# A nanobody against CB1 cannabinoid receptor-interacting protein 1

On a strand of human CB1 cannabinoid receptor-interacting protein 1 sits a glutamate that a binder can engage in several ways: by pairing with its charge, donating a hydrogen bond to it or laying a ring against it. The 121-residue nanobody we start from does all of these.

Target sequence: MGDLPGLVRLSIALRIQPNDGPVFYKVDGQRFGQNRTIKLLTGSSYKVEVKIKPSTLQVENISIGGVLVPLELKSKEPDGDRVVYTGTYDTEGVTPTKSGERQPIQITMPFTDIGTFETVWQVKFYNYHKRDHCQWGSPFSVIEYECKPNETRSLMWVNKESFL

Starting nanobody: AVQLQASGGGFVQPGGSLRLSCAASGFTFSAFFMGWFRQAPGKEREFVSSINFGGDKANYADSVKGRFTISRDNSKNTVYLQMNSLRAEDTATYYCAKMWSASPSTDNAYWGQGTQVTVSS

Every structure and outcome here is a computer model's view of the interface, and none has been measured in a lab. Residues are numbered sequentially along each chain, without an antibody numbering scheme. Each candidate is made from and compared with the best design so far, called the parent sequence.

That glutamate is the target's Glu118, initially surrounded by the binder's Phe33 in CDR1 and Asn52, Phe53 and Lys57 in CDR2. The remaining binding loop, CDR3, hydrogen-bonds to target Thr119, Val120 and Val158. Nearby, target Leu155 and Trp157 offer a hydrophobic surface.

## The surroundings of target Glu118

The first candidate combines F33R, D107Q and N108H, and its predicted affinity for the target falls sharply. In the parent sequence, binder Phe33 rests against target Glu118 and Leu155, while the two CDR3 residues have no consistent partner. An arginine might seem a natural match for the glutamate, but it may be a poor replacement for a ring beside leucine. The model cannot place this nanobody reliably, so that remains a guess, and no single substitution can be blamed.

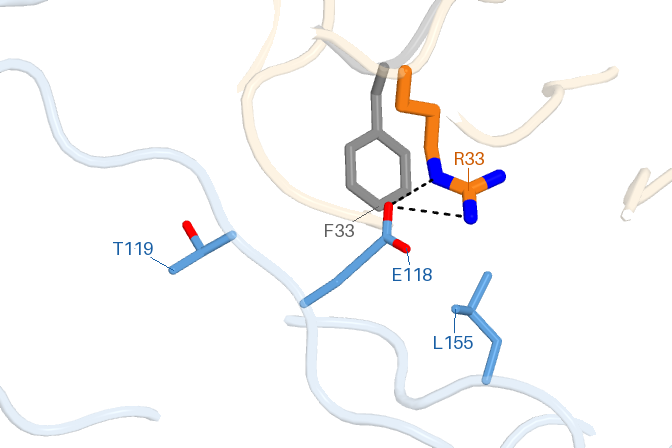
The binder's F33R substitution is shown with the old side chain in gray, the new one in orange and target Glu118, Thr119 and Leu155 in blue. Each close-up shows one of several predicted models, with close polar atoms joined by dashes; some don't hold up in repeat predictions, and the text doesn't count them.

With F32Y, K57L and T106S, modelled binding comes out far weaker than for the parent sequence. Binder Leu57 still touches target Ser154 and Leu155, but it cannot form the lysine's salt bridge to Glu118. The bridge from binder Lys65 to target Glu151 also disappears. Binder Tyr32 adds a hydrogen bond to target Gln122, and binder position 106 stays unengaged. The lost charge pairs plausibly outweigh the new bond.

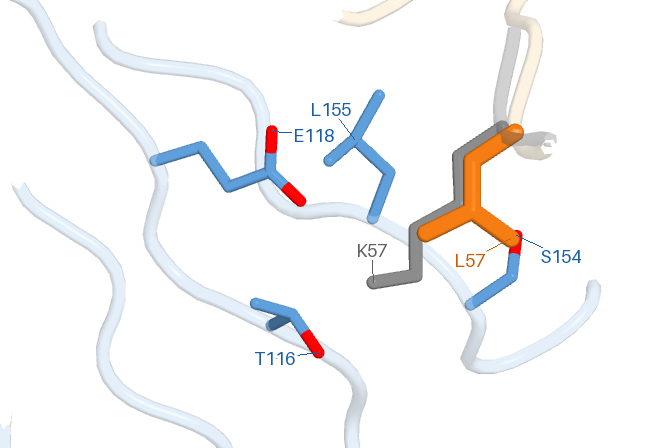
The binder's K57L substitution is shown with target Thr116, Glu118, Ser154 and Leu155.

Introducing K57L with D107E probably decreases predicted affinity. Again the salt bridge to target Glu118 goes, and binder Asn52 stops leaning on that glutamate. Binder Glu107 only grazes target Phe32, and a backbone hydrogen bond appears between binder Ala102 and target Val158. Both leucine candidates suggest that a positive charge is useful at binder position 57, although neither isolates it.

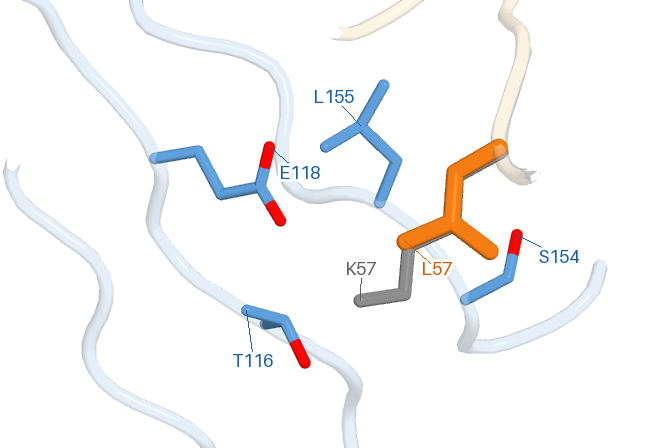
Target Thr116, Glu118, Ser154 and Leu155 are drawn around the binder's K57L substitution.

## Around target Trp157 and Val158

Predicted affinity is roughly maintained in the candidate carrying A31D, N59F and N108R. Binder Phe59 gives up the asparagine's hydrogen bond to target Asn150 and lies across Asn150, Leu155, Met156 and Trp157. Binder Arg108 gains a salt bridge to target Glu161 and a hydrogen bond to the Val120 backbone, while binder Asp31 touches target Pro104 as the alanine does. Gains and losses may cancel, and the starting design remains the parent sequence.

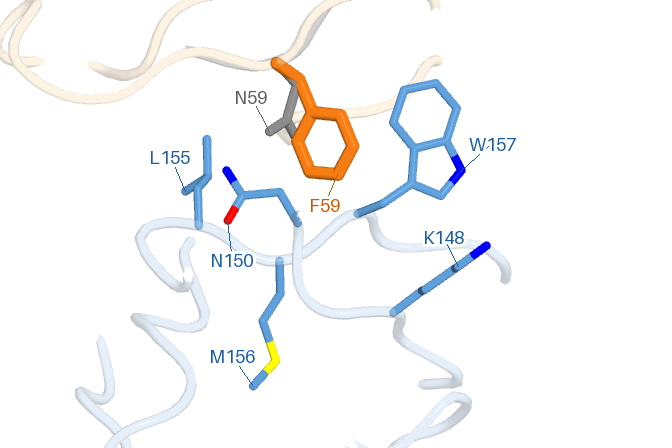
The binder's N59F substitution is shown with target Lys148, Asn150, Leu155, Met156 and Trp157.

With S105D alone, computed binding comes out stronger than for the parent sequence. Neither serine nor aspartate at this CDR3 position holds a lasting contact with the target, so direct contacts do not explain the gain. Nearby, binder Ala102 acquires the backbone hydrogen bond to target Val158, which could reflect a change in the loop's preferred shape. S105D is carried forward.

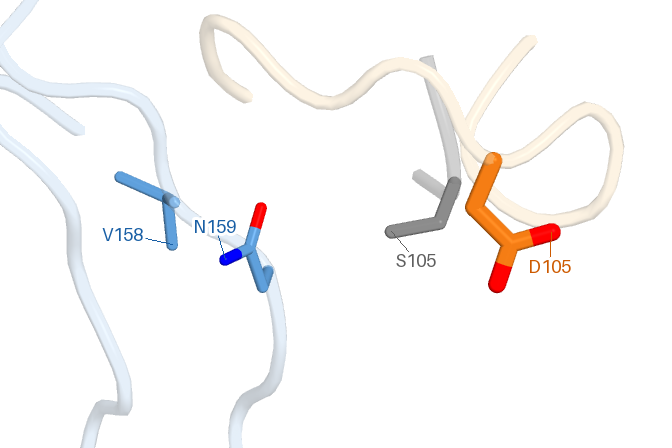
The binder's S105D substitution is shown with target Val158 and Asn159.

## CDR2 and the target's strands

Introducing F53W, S101N and N108L increases the binder's predicted affinity. Binder Trp53 covers the same target residues as the phenylalanine (Gln106, Glu118, Thr119 and Val120), and its larger ring may fit that stretch more fully. In CDR3, Asn101 keeps the serine's contacts with target Thr119 and Val158 and adds a hydrogen bond to Thr119. Binder Leu108 has no regular partner.

Elsewhere, the backbone of binder Ala31 gains a hydrogen bond to target Gln106, while binder Ala102 loses its bond to target Val158. The credit cannot be divided, and all three substitutions enter the parent sequence.

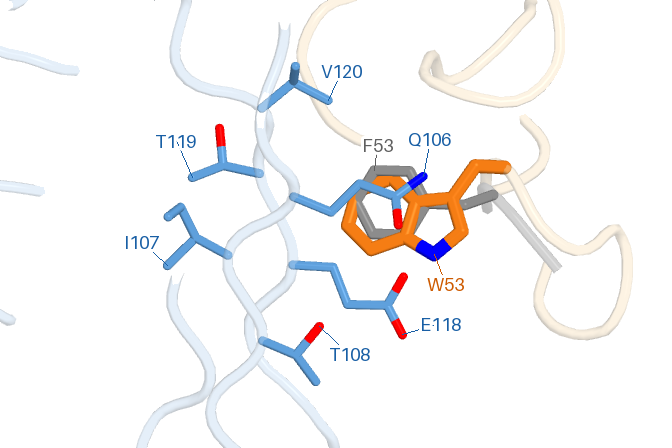
The binder's F53W substitution is shown with target Gln106, Ile107, Thr108, Glu118, Thr119 and Val120.

The candidate with W53F, K57R and N101G shows a large drop in predicted affinity. Binder Arg57 preserves the salt bridge to target Glu118 and reaches Thr116 and the Arg153 backbone. However, binder Phe53 no longer touches Glu118, and binder Gly101, lacking a side chain, loses the hydrogen bond to target Thr119. The whole nanobody shifts, and CDR1 gives up contacts with target Gln106, Val120 and Leu155. The smaller side chains may leave it less firmly seated.

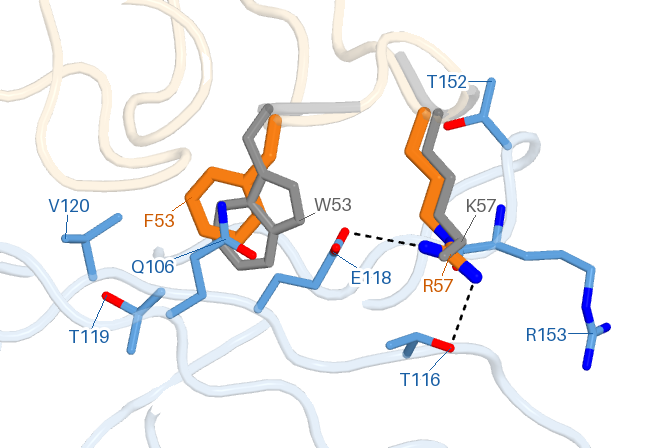
The binder's W53F and K57R substitutions are shown with target Gln106, Thr116, Glu118, Thr119, Val120, Thr152 and Arg153.

With F32Y, W53F and K57R, binding is expected to be weaker than for the parent sequence. The binder's rings at 32 and 53 keep their partners, and its Arg57 still pairs with target Glu118, so these contacts explain little. Binder Ala31 does lose its bond to target Gln106, and binder Asp62 comes close to the similarly negative target Glu151. A preference for tryptophan at 53 or lysine at 57 would fit this result.

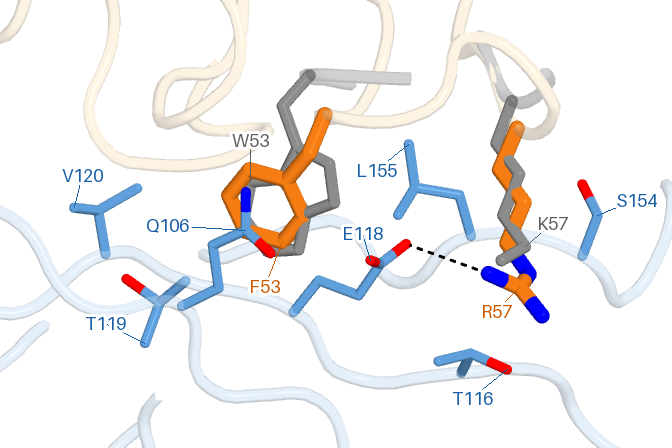
The binder's W53F and K57R substitutions appear with target Gln106, Thr116, Glu118, Thr119, Val120, Ser154 and Leu155.

Introducing N59F by itself decreases modelled affinity. The ring sits against target Leu155 and Trp157, a reasonable hydrophobic match, but the hydrogen bond to target Asn150 is gone. Binder Lys65 also loses its salt bridge to target Glu151, and binder Ala102 leaves target Leu155. Asparagine seems better suited to this border between polar and greasy surfaces, and the companion substitutions in the earlier N59F candidate may mask a similar cost.

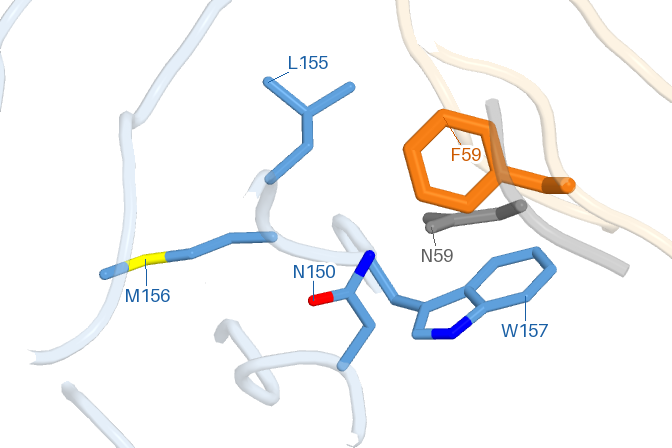
The binder's N59F substitution appears with target Asn150, Leu155, Met156 and Trp157.

## The binding loops along target Glu118 to Gln122

Predicted affinity rises slightly for the candidate with F32Y and W100A. Binder Tyr32 stays against target Pro104 and Val120 and adds a hydrogen bond to Gln122. Binder Ala100 sheds the tryptophan's packing against target Val120 and Gln122, yet keeps its backbone hydrogen bonds to Thr119 and Val120. The bond from binder Ala102 to target Val158 also returns.

Position 100 thus appears to work mainly through its backbone. Since F32Y also occurs in candidates that fare worse, the gain can only be assigned to the pair, and both are carried forward.

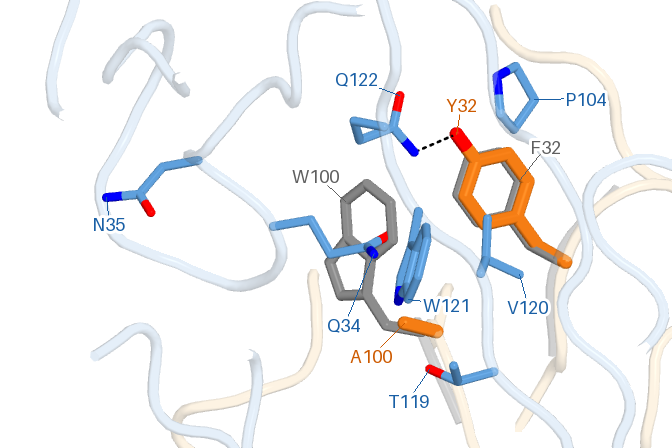
The binder's W100A and F32Y substitutions are shown with target Gln34, Asn35, Pro104, Thr119, Val120, Trp121 and Gln122.

With W53F, N101S and D107E, computed binding comes out much weaker than for the parent sequence. Binder Phe53 loses touch with target Glu118 and Thr119, and binder Ser101 lacks the asparagine's hydrogen bond to Thr119. Binder Glu107 merely brushes target Gly33, Gln34 and Asn35. The nanobody moves, and its Ser30 and Ala31 lose their backbone bonds to target Gln106. Shrinking positions 53 and 101 together again accompanies a shift, suggesting that they help hold the binder in place.

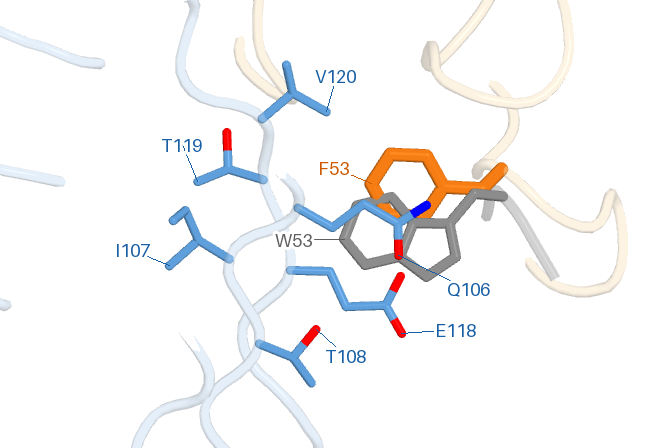
The binder's W53F substitution is shown with target Gln106, Ile107, Thr108, Glu118, Thr119 and Val120.

Introducing A100Y leaves predicted affinity essentially unchanged. The tyrosine keeps the backbone bond to target Val120 and rests on Gln122, but the bond to Thr119 is lost, as is binder Ala102's bond to target Val158. A ring here seems to offer no net benefit, and alanine stays.

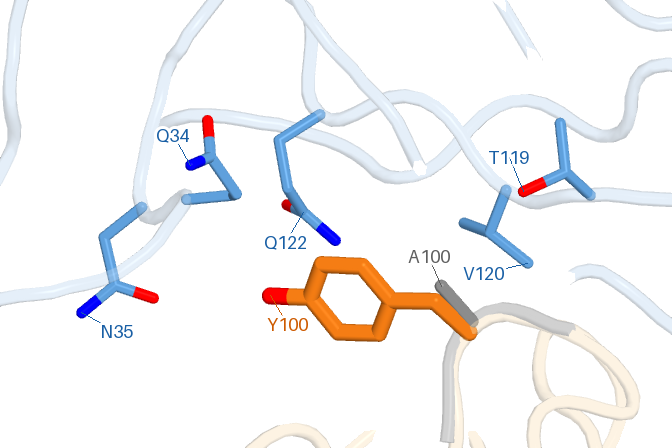
The binder's A100Y substitution is shown with target Gln34, Asn35, Thr119, Val120 and Gln122.

The F33Y candidate's modelled affinity decreases. Its new hydroxyl hydrogen-bonds to target Glu118, and the ring keeps its contacts, but binder Asn52 loses its own bond to that glutamate. Binder Ser30 also lets go of target Gln106, and binder Tyr32 switches its hydrogen bond from target Gln122 to Gln34. The hydroxyl may be competing for a glutamate that is already well supplied with partners.

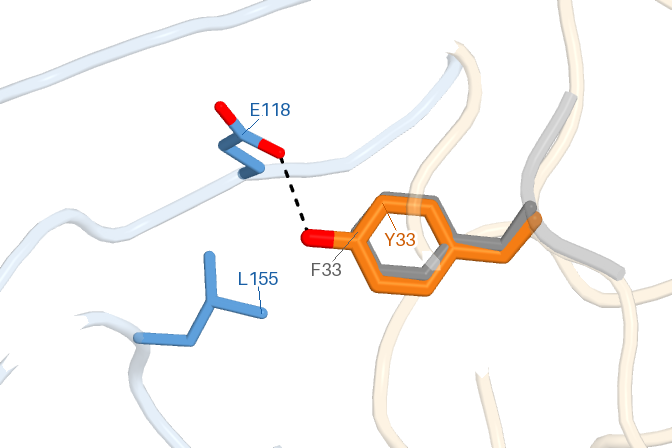
The binder's F33Y substitution is shown with target Glu118 and Leu155.

With A31L, F33L and A100W, predicted binding comes out slightly weaker than for the parent sequence. Binder Leu33 holds on to target Leu155 but no longer reaches Glu118. Binder Leu31 adds packing against target Gln106, and binder Trp100 meets target Gly33, Gln34 and Val120 with its backbone bonds intact. Those additions may partly offset the loss of the ring at 33, but none of the substitutions is kept.

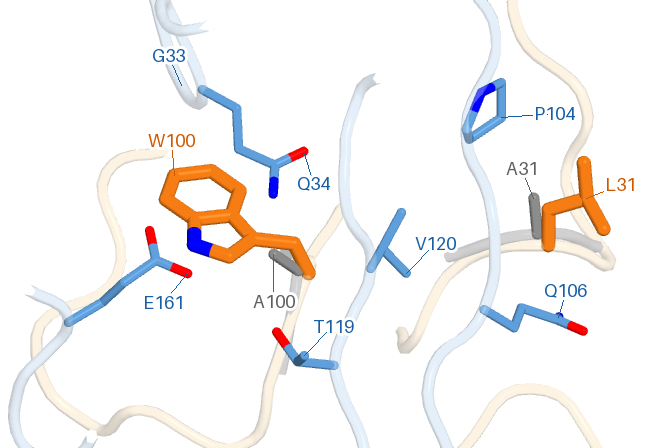
The binder's A100W and A31L substitutions are shown with target Gly33, Gln34, Pro104, Gln106, Thr119, Val120 and Glu161.

## The whole interface

The best design carries F32Y, F53W, W100A, S101N, S105D and N108L. It is predicted to bind far better than the starting nanobody, and its interface is modelled with confidence.

Final sequence: AVQLQASGGGFVQPGGSLRLSCAASGFTFSAYFMGWFRQAPGKEREFVSSINWGGDKANYADSVKGRFTISRDNSKNTVYLQMNSLRAEDTATYYCAKMANASPDTDLAYWGQGTQVTVSS

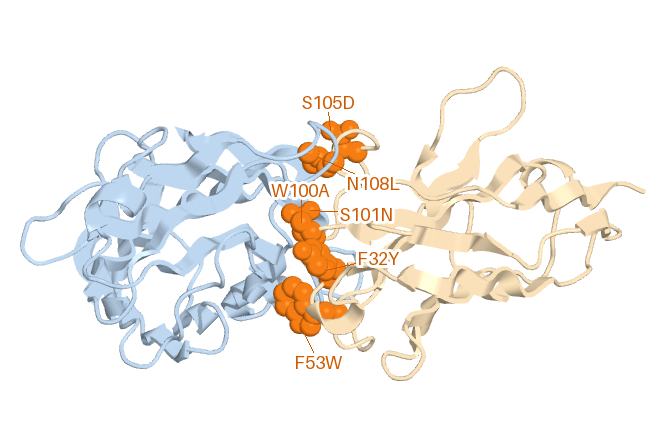
The whole final complex is shown with the target in pale blue, the binder in pale orange and the side chains that differ from the start as orange spheres.

The predictions favor a binder that surrounds target Glu118 with mixed chemistry: a positive lysine at 57, a hydrogen-bonding asparagine at 52, a plain phenyl ring at 33 and a broad tryptophan at 53. They favor binder Trp53 together with Asn101, whose amide suits target Thr119, though neither is tested alone. Beside target Trp157, which binder Phe47 and Pro104 cover, they prefer an asparagine at binder position 59 that can bond to target Asn150.

Backbone hydrogen bonds carry much of the rest, from CDR1 to target Gln106 and from CDR3 to target Thr119, Val120 and Val158. On the binder, alanine is enough at 100 when paired with Tyr32, and aspartate is favored at 105 despite having no steady partner. The predictions argue against adding a hydroxyl at 33 or a phenyl ring at 59. With less certainty, because these changes come with others, they also argue against arginine at 33, replacing Lys57, and shrinking positions 53 and 101 together.